# Fitting a nanobody to a bacterial single-stranded DNA-binding protein

Let's begin with a phenylalanine, a large, oily ring on a loop near the end of a chain. That chain is our target, the SSB domain of the single-stranded DNA-binding protein from Rickettsia conorii.

Here is the target: LNKVILIGNVGRDPEMRTTGEGKKIINLSLATTETWKDRITSERKERTEWHRVVIFSEGLVSVVERYVTKGSKLYIEGSLQTRKWNDNSGQEKYTTEVVLQNFNSQL

And here is our starting binder, a nanobody: QVQLVESGGGLVQAGGSLRLSCAASGSLSSYYFLGWYRQAPGKQRELVAAIILQINIIYADSVKGRFTLSRDNAKNTVYLQMNSLKPEDTAVYYCNVLSSNEYWGQGTQVTVSS

In silico complex, binder last:
């Protein structure tokens, strides 16, 4: 099983990209925030984690493009995928993303 | 071949309420967009409210606070509760769902008299 569930806020307006084959995809930055009280100081603490979310489904792309903006609160179900790429200096890099699949990504 | 059956439209006085229903022939969990659009004569079809990605609900600014979108998964039905109706809400309301394909209902007329 490869399932990721996130509830968070979009950190910036979704970024439309076109692949080499001409297929439209969307990149999202989704923030999840945990809060707690520090055991020693009693101060409120926060930790924000940023998640890269990629949308390949044409139907989802059109919906997100029209209706999702910075600050939108979203519930996301997808899968983890790690891709390899080379940076400008030729070094191998790895990026882990949450990939939204077709309309059946829930199960 | 998804079938959408809309109901609940009609004539109502300003300030009144109507509840629209859209019964789908398939499971609502198959759609990443479930919602309502409306089209007034001579105007472009516009979004009213939608459930996106199963639980994320959005509303057009013109209906926020007055309309409530909900669903009943057991009945495969999406509801639009319309309160505090205004003459400018007069339109044909269309149910729309999106999966690998996009499906539309036949439309139901809502007329709000002053």
């Amino acid at each position: 099983l490869n399932k990721v569930i996130l509830i968070g806020n979009v950190g910036r307006d979704p970024e439309m990209r076109t692949t080499g084959e001409g297929k439209k995809i969307i990149n999202l930055s989704l923030a999840t925030t945990e809060t707690w009280k520090d055991r020693i100081t009693s101060e409120r603490k926060e930790r924000t984690e940023w998640h890269r979310v990629v949308i390949f489904s044409e139907g989802l792309v059109s919906v997100v493009e029209r209706y999702v903006t910075k600050g939108s609160k979203l519930y996301i179900e997808g899968s983890l995928q790690t891709r390899k790429w080379n940076d400008n200096s030729g070094q191998e890099k790895y990026t882990t993303e949450v990939v939204l699949q077709n309309f059946n990504s829930q199960l | 071949q998804v079938q959408l059956v809309e109901s609940g439209g009609g004539l109502v006085q300003a300030g009144g309420s109507l509840r629209l229903s859209c019964a789908a022939s398939g499971s609502l969990s198959s759609y990443y967009f479930l919602g309502w659009y409306r089209q007034a004569p001579g105007k472009q079809r516009e979004l009213v409210a939608a459930i996106i990605l199963q639980i994320n609900i959005i509303y057009a600014d013109s209906v926020k606070g007055r309309f409530t979108l909900s669903r009943d998964n057991a009945k495969n039905t999406v509801y639009l509760q319309m309160n505090s109706l205004k003459p400018e809400d007069t339109a044909v309301y269309y149910c729309n769902v999106l999966s690998s394909n996009e499906y539309w209902g036949q439309g139901t007329q809502v007329t709000v008299s002053s």

We number straight along each chain, with no antibody scheme, which makes that ring target Phe103. Nothing here comes from a binding experiment; every structure and effect is predicted. Each trial makes substitutions in the best design so far, which we call the parent.

## The binder's three loops

Trial 1 makes Ser100Gln in CDR3, the third binding loop. The starting nanobody has no reliable placement on the target, so we cannot say what any of its residues touch. The substitution leaves predicted affinity about where it was. The glutamine has no clear partner either, and we keep the parent.

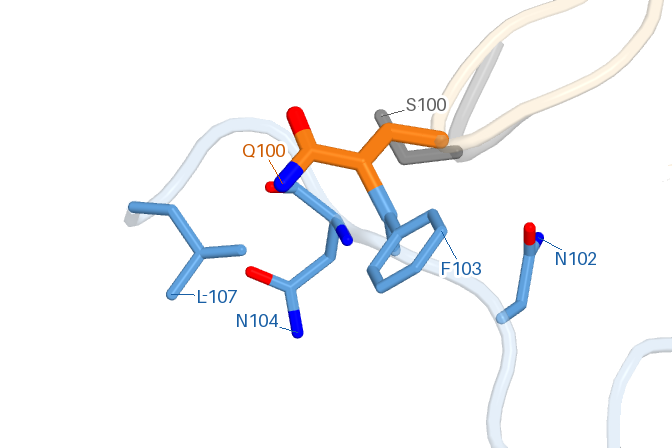
Ser100Gln near target Phe103 and Asn104, with the old binder laid onto the new pose, the old side chain gray, the new one orange and target residues blue. Dashes in these pictures mark polar contacts in a single prediction; the description keeps to bonds found in a majority of the models.

Trial 2 pairs Ile55Pro in CDR2 with Ser99Asn in CDR3. According to the prediction, this variant binds worse than the parent. Proline restricts the backbone and removes a hydrogen-bond donor, but without a trustworthy pose we cannot blame either substitution.

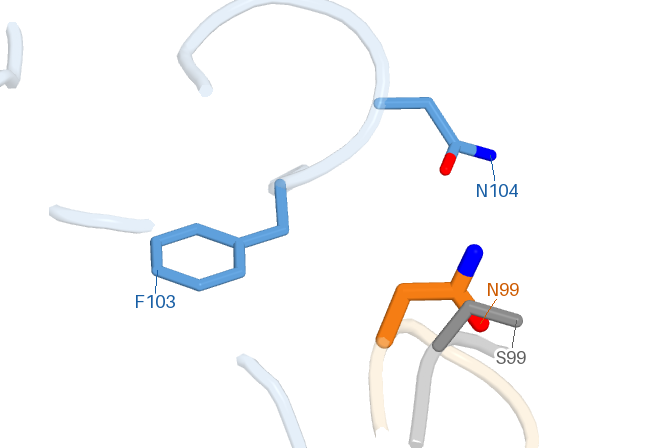
Ser99Asn beside target Phe103 and Asn104.

Trial 3 replaces two serines, with Ser29Asp in CDR1 and Ser100Asn in CDR3. Here's the takeaway: predicted binding holds steady. Adding a negative charge and an amide leaves the placement unresolved.

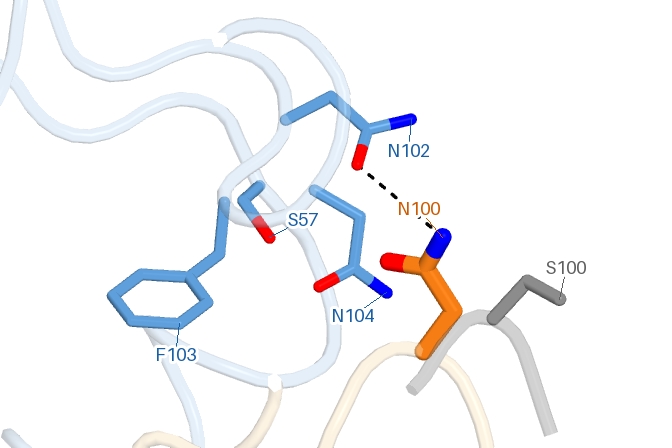
Ser100Asn with target Ser57, Asn102, Phe103 and Asn104.

Trial 4, Gln54Glu, turns a CDR2 amide into an acid of similar shape. From what the model says, this likely diminishes binding. The charge may be unwelcome, though we have no dependable contacts to check.

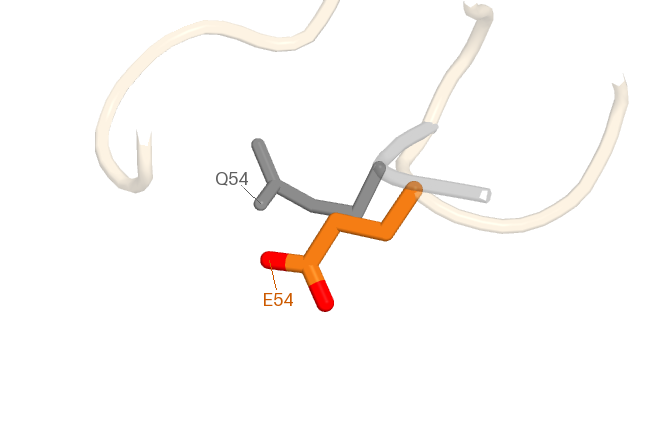
Gln54Glu, with the old binder laid onto the new pose and no target residue close enough to draw.

Trial 5 brings in two tryptophans, Phe33Trp in CDR1 and Ile55Trp in CDR2. Against the target, this variant is predicted to perform worse than the parent. The extra aromatic surface yields no convincing pose.

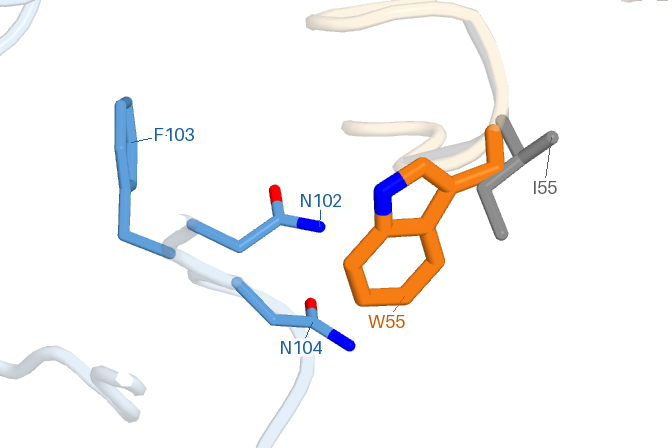
Ile55Trp near target Asn102, Phe103 and Asn104, with the old binder overlaid on the new pose.

Trial 6, Tyr32Ser, trades a CDR1 ring for a small polar side chain. The predicted outcome is essentially no change in affinity. With neither version settled on the target, this says little about what the ring could do in an interface.

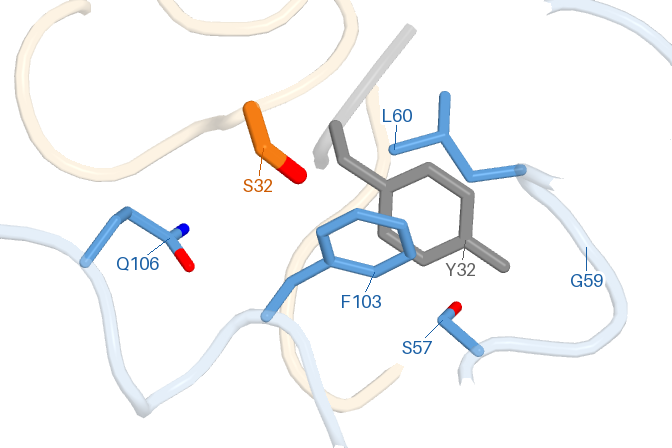
Tyr32Ser with target Gly59, Leu60 and Phe103.

Trial 7 combines Phe33Thr in CDR1 with Ser99Asn in CDR3. Together they decrease the binder's predicted affinity. Losing a hydrophobic ring might matter, but the placement is too uncertain to tell.

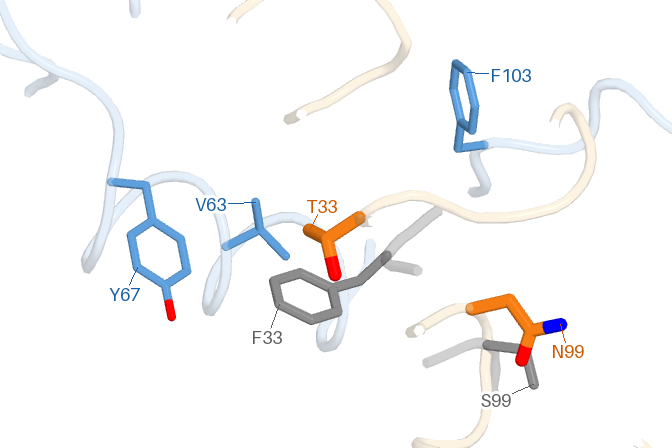
Phe33Thr and Ser99Asn with target Val63, Tyr67 and Phe103.

Trial 8 gives CDR2 a ring and a branched hydrocarbon, through Ile52Tyr and Asn56Ile. The prediction has this variant binding worse than the parent. No firm contacts explain why, and our parent is still the starting sequence.

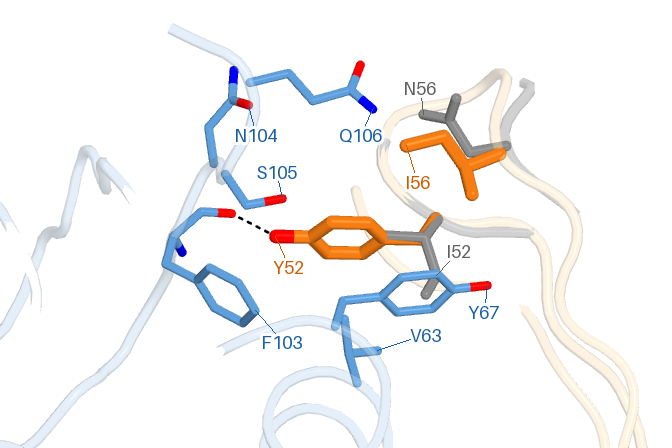
Ile52Tyr and Asn56Ile with target Val63, Tyr67 and Phe103, the old binder laid onto the new pose.

Trial 9 joins Ser30Trp in CDR1 to Ser99Asn in CDR3, replacing two serines with no known partners. The takeaway here: predicted binding improves greatly. We now have a well-defined pose, in which Trp30 rests against target Gln106 and Asn99 grazes target Phe103. The broad indole ring may help seat CDR1, and Ser99Asn has appeared in two losing pairs, but neither substitution is tested alone. Both go into the new parent.

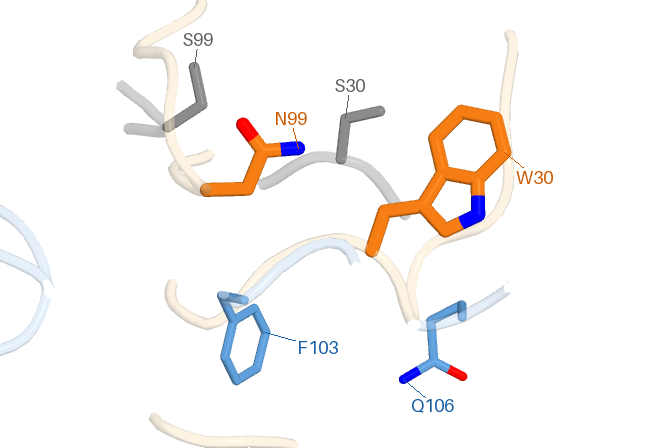
Ser30Trp and Ser99Asn with target Phe103 and Gln106.

## The target's strands and helix

Trial 10 makes Ile55Phe in CDR2, where the isoleucine lies along target strand residues Lys73, Leu74 and Tyr75. From what the model says, this likely enhances binding. Phe55 keeps target Lys73 and Tyr75, gives up Leu74 and reaches Ile7 on another strand. Next door, binder Asn56 gains a hydrogen bond to the backbone of target Tyr67, plus a backbone-to-backbone bond with target Lys73. The flat ring plausibly covers this surface better and settles the loop around it. We carry Phe55 forward.

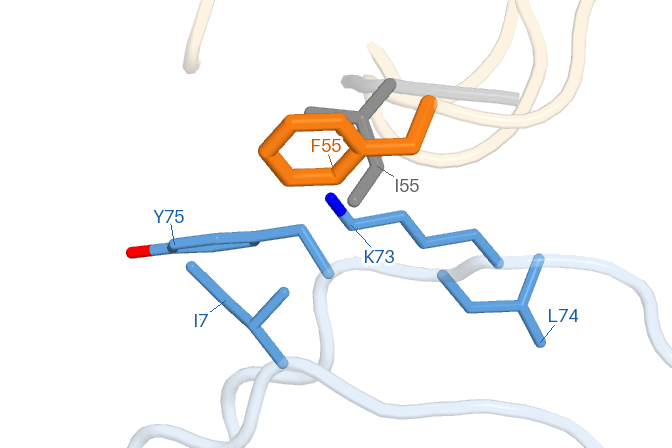
Ile55Phe with target Ile7, Lys73, Leu74 and Tyr75.

Trial 11 changes CDR1 twice, with Trp30Tyr and Tyr32Leu. In the parent, Trp30 hydrogen-bonds to target Gln106 and leans on both it and Leu107. Tyr32 nestles between target Phe103 and helix residues Gly59, Leu60 and Val63, hydrogen-bonding to the Leu60 backbone. This variant is predicted to perform far worse than the parent, and its placement becomes uncertain. Leucine has neither tyrosine's ring nor its hydroxyl, a plausible cause, although the smaller ring at position 30 could contribute.

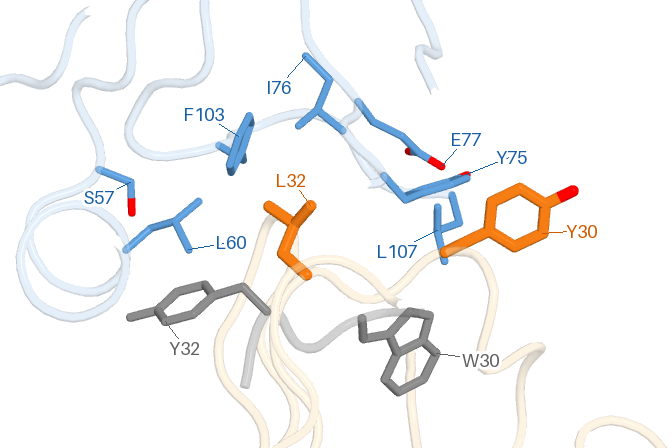
Tyr32Leu and Trp30Tyr with target Leu60, Tyr75, Phe103 and Leu107.

Trial 12 makes Tyr32Trp and Ile52Tyr. Both old residues meet the target's helix, with Ile52 of CDR2 touching Val63 and Tyr67 there. The predicted outcome is a large loss of affinity. No reliable pose survives, perhaps because the helix leaves too little room for one or both larger side chains.

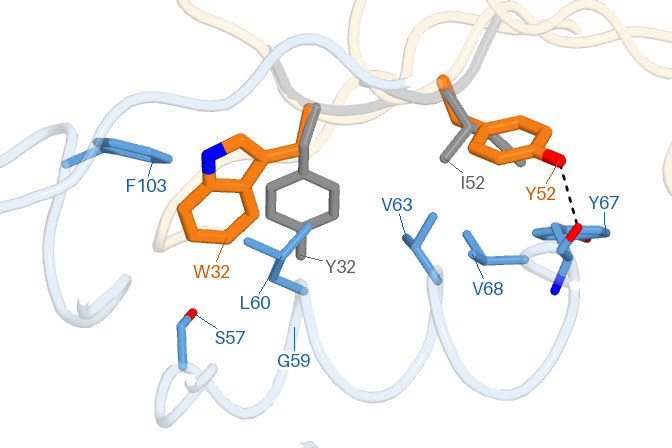
Tyr32Trp and Ile52Tyr with target Leu60, Val63, Tyr67 and Phe103.

Trial 13 couples Leu53Ile in CDR2 with Asn99His in CDR3. Leu53 sits among target Leu60, Leu74 and Phe103, and its backbone hydrogen-bonds to that of target Tyr75. Asn99 only brushes target Phe103. These substitutions sharply decrease predicted affinity, leaving no dependable pose. Isoleucine branches closer to the backbone than leucine and may disturb that snug fit, but we cannot rule out the histidine.

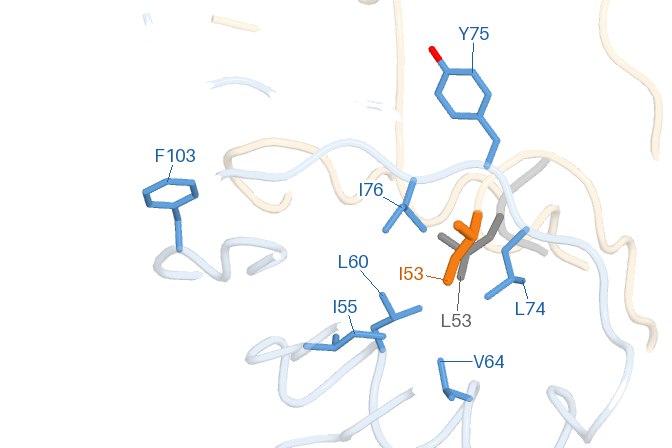
Leu53Ile among target Leu60, Leu74, Tyr75 and Phe103.

Trial 14 combines Tyr32Trp, at the helix contact, with Phe55Asp, where the old ring covers target Ile7, Lys73 and Tyr75. According to the prediction, this variant binds far worse than the parent. The nanobody adopts a different pose. Trp32 now meets target Ile55, Leu60, Val63, Val64, Leu74, Ile76 and Leu100, and hydrogen-bonds to the target's Tyr75 backbone, while Asp55 finds no lasting partner. Even a well-surrounded tryptophan apparently cannot make up for the lost arrangement, though the two effects are entangled. The parent stays.

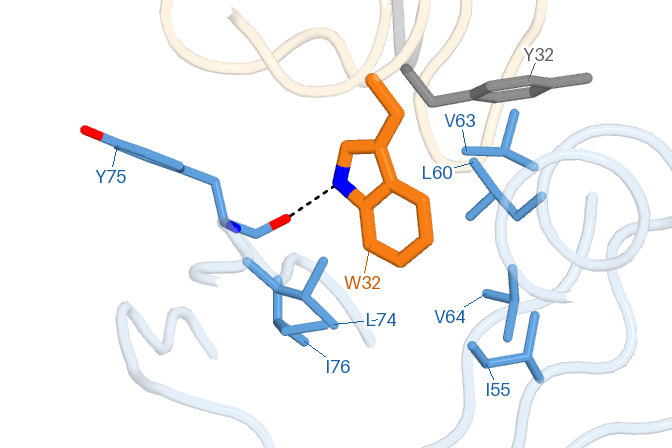
Tyr32Trp among target Ile55, Leu60, Val63, Val64, Leu74, Tyr75 and Ile76.

## CDR1 and the surface around target Phe103

Trial 15 introduces two arginines, Trp30Arg in CDR1 and Leu98Arg in CDR3. Trp30 engages target Gln106 and Leu107, while Leu98 just reaches target Val63. Here's the takeaway for this pair: predicted binding improves. Yet Arg30 only skims target Phe103 and Leu107, and Arg98 touches Val63 as lightly as the leucine does. The contacts don't explain the gain. Both arginines join the parent.

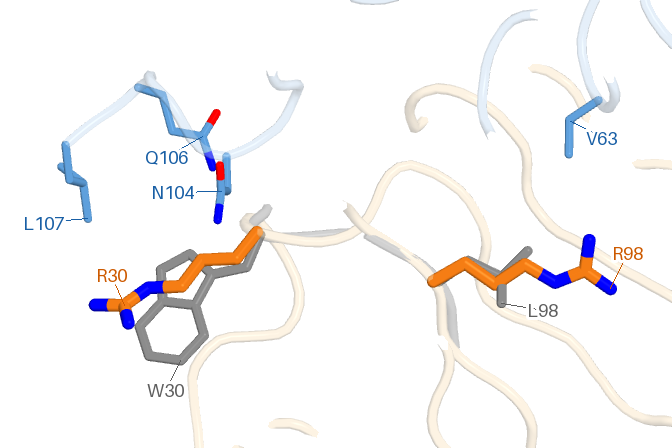
Trp30Arg and Leu98Arg with target Val63, Asn104, Gln106 and Leu107.

Trial 16, Tyr31Phe, removes the hydroxyl from a CDR1 residue with no consistent target contact. The model suggests little or no effect on binding. Phe31 brushes target Phe103 and Asn104, probably too lightly to matter, so we keep the tyrosine.

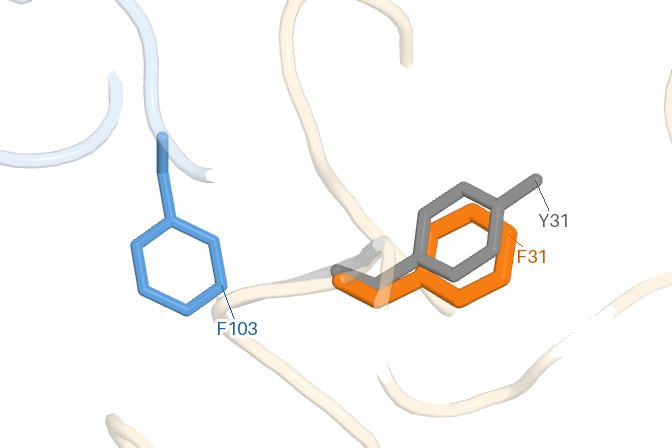
Tyr31Phe beside target Phe103.

Trial 17 makes Arg30Leu, replacing the arginine that skims target Phe103 and Leu107. This variant is predicted to perform on par with the parent. Leu30 makes glancing contact with the same residues and with target Gln106, so a positive charge here seems dispensable. Arg30 stays.

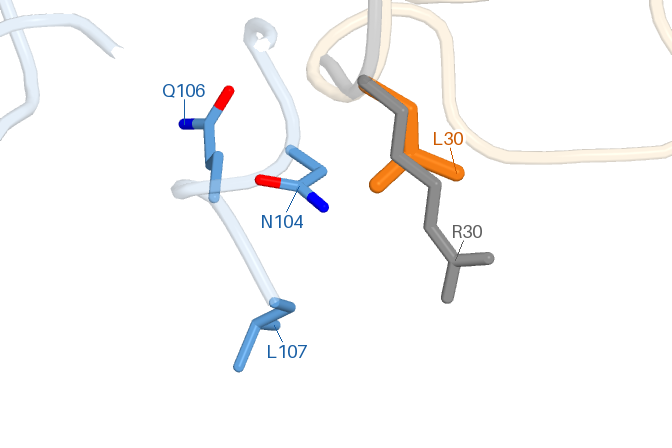
Arg30Leu with target Asn104, Gln106 and Leu107.

Trial 18 makes Tyr32Val. In this parent, the tyrosine lies against target Gly59, Leu60, Val63 and Phe103, and hydrogen-bonds to the backbones of Gly59 and Leu60. The predicted outcome is a steep loss of affinity. Val32 retains only the contact with target Leu60. This single substitution suggests that the tyrosine's reach and hydrogen bonding matter. Serine is presumably tolerated in trial 6 because that parent has no settled interface to lose.

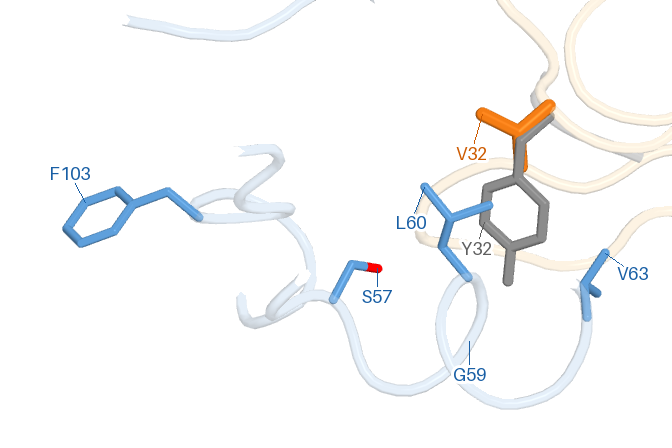
Tyr32Val with target Gly59, Leu60, Val63 and Phe103.

## The whole interface

Our best design is the one from trial 15, carrying Ser30Arg, Ile55Phe, Leu98Arg and Ser99Asn relative to the start. It is predicted to bind far better than the starting nanobody, through a confidently modelled interface.

Here is its sequence: QVQLVESGGGLVQAGGSLRLSCAASGSLSRYYFLGWYRQAPGKQRELVAAIILQFNIIYADSVKGRFTLSRDNAKNTVYLQMNSLKPEDTAVYYCNVRNSNEYWGQGTQVTVSS

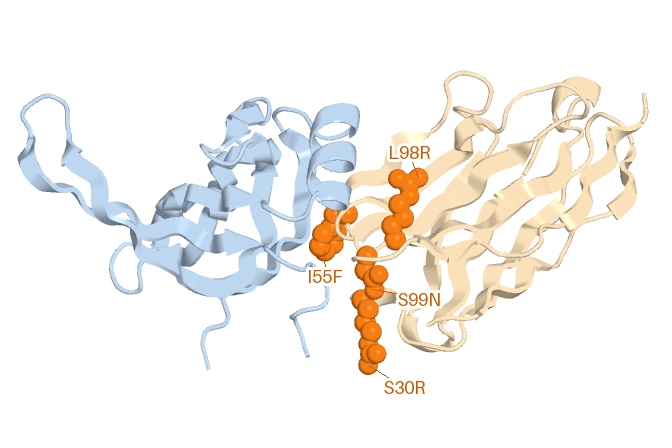
The final complex, with the target pale blue, the binder pale orange and the side chains that differ from the start as orange spheres.

So what does this target want? The predictions favor a tyrosine at binder position 32, its ring between the target's helix and Phe103, with hydrogen bonds to the helix backbone. They also favor a phenylalanine at 55, spread across target Ile7, Lys73 and Tyr75.

Around these lies a largely hydrophobic surface, less directly tested. Binder Leu53 meets target Leu60 and Leu74, while binder Phe33, Ile52, Ile58 and framework Leu47 together cover target Val63 and Tyr67. Binder Gln54 lies against target Tyr75, and the backbones of binder Leu53 and Asn56 pair with that same strand.

The edge looks more forgiving: position 30 takes arginine or leucine, and 31 takes tyrosine or phenylalanine. The clearest thing to avoid is a small aliphatic residue at 32. On the weaker evidence of paired substitutions, the predictions also discourage bulkier residues at 32 and 52, branching near the backbone at 53, and an acid in place of the ring at 55.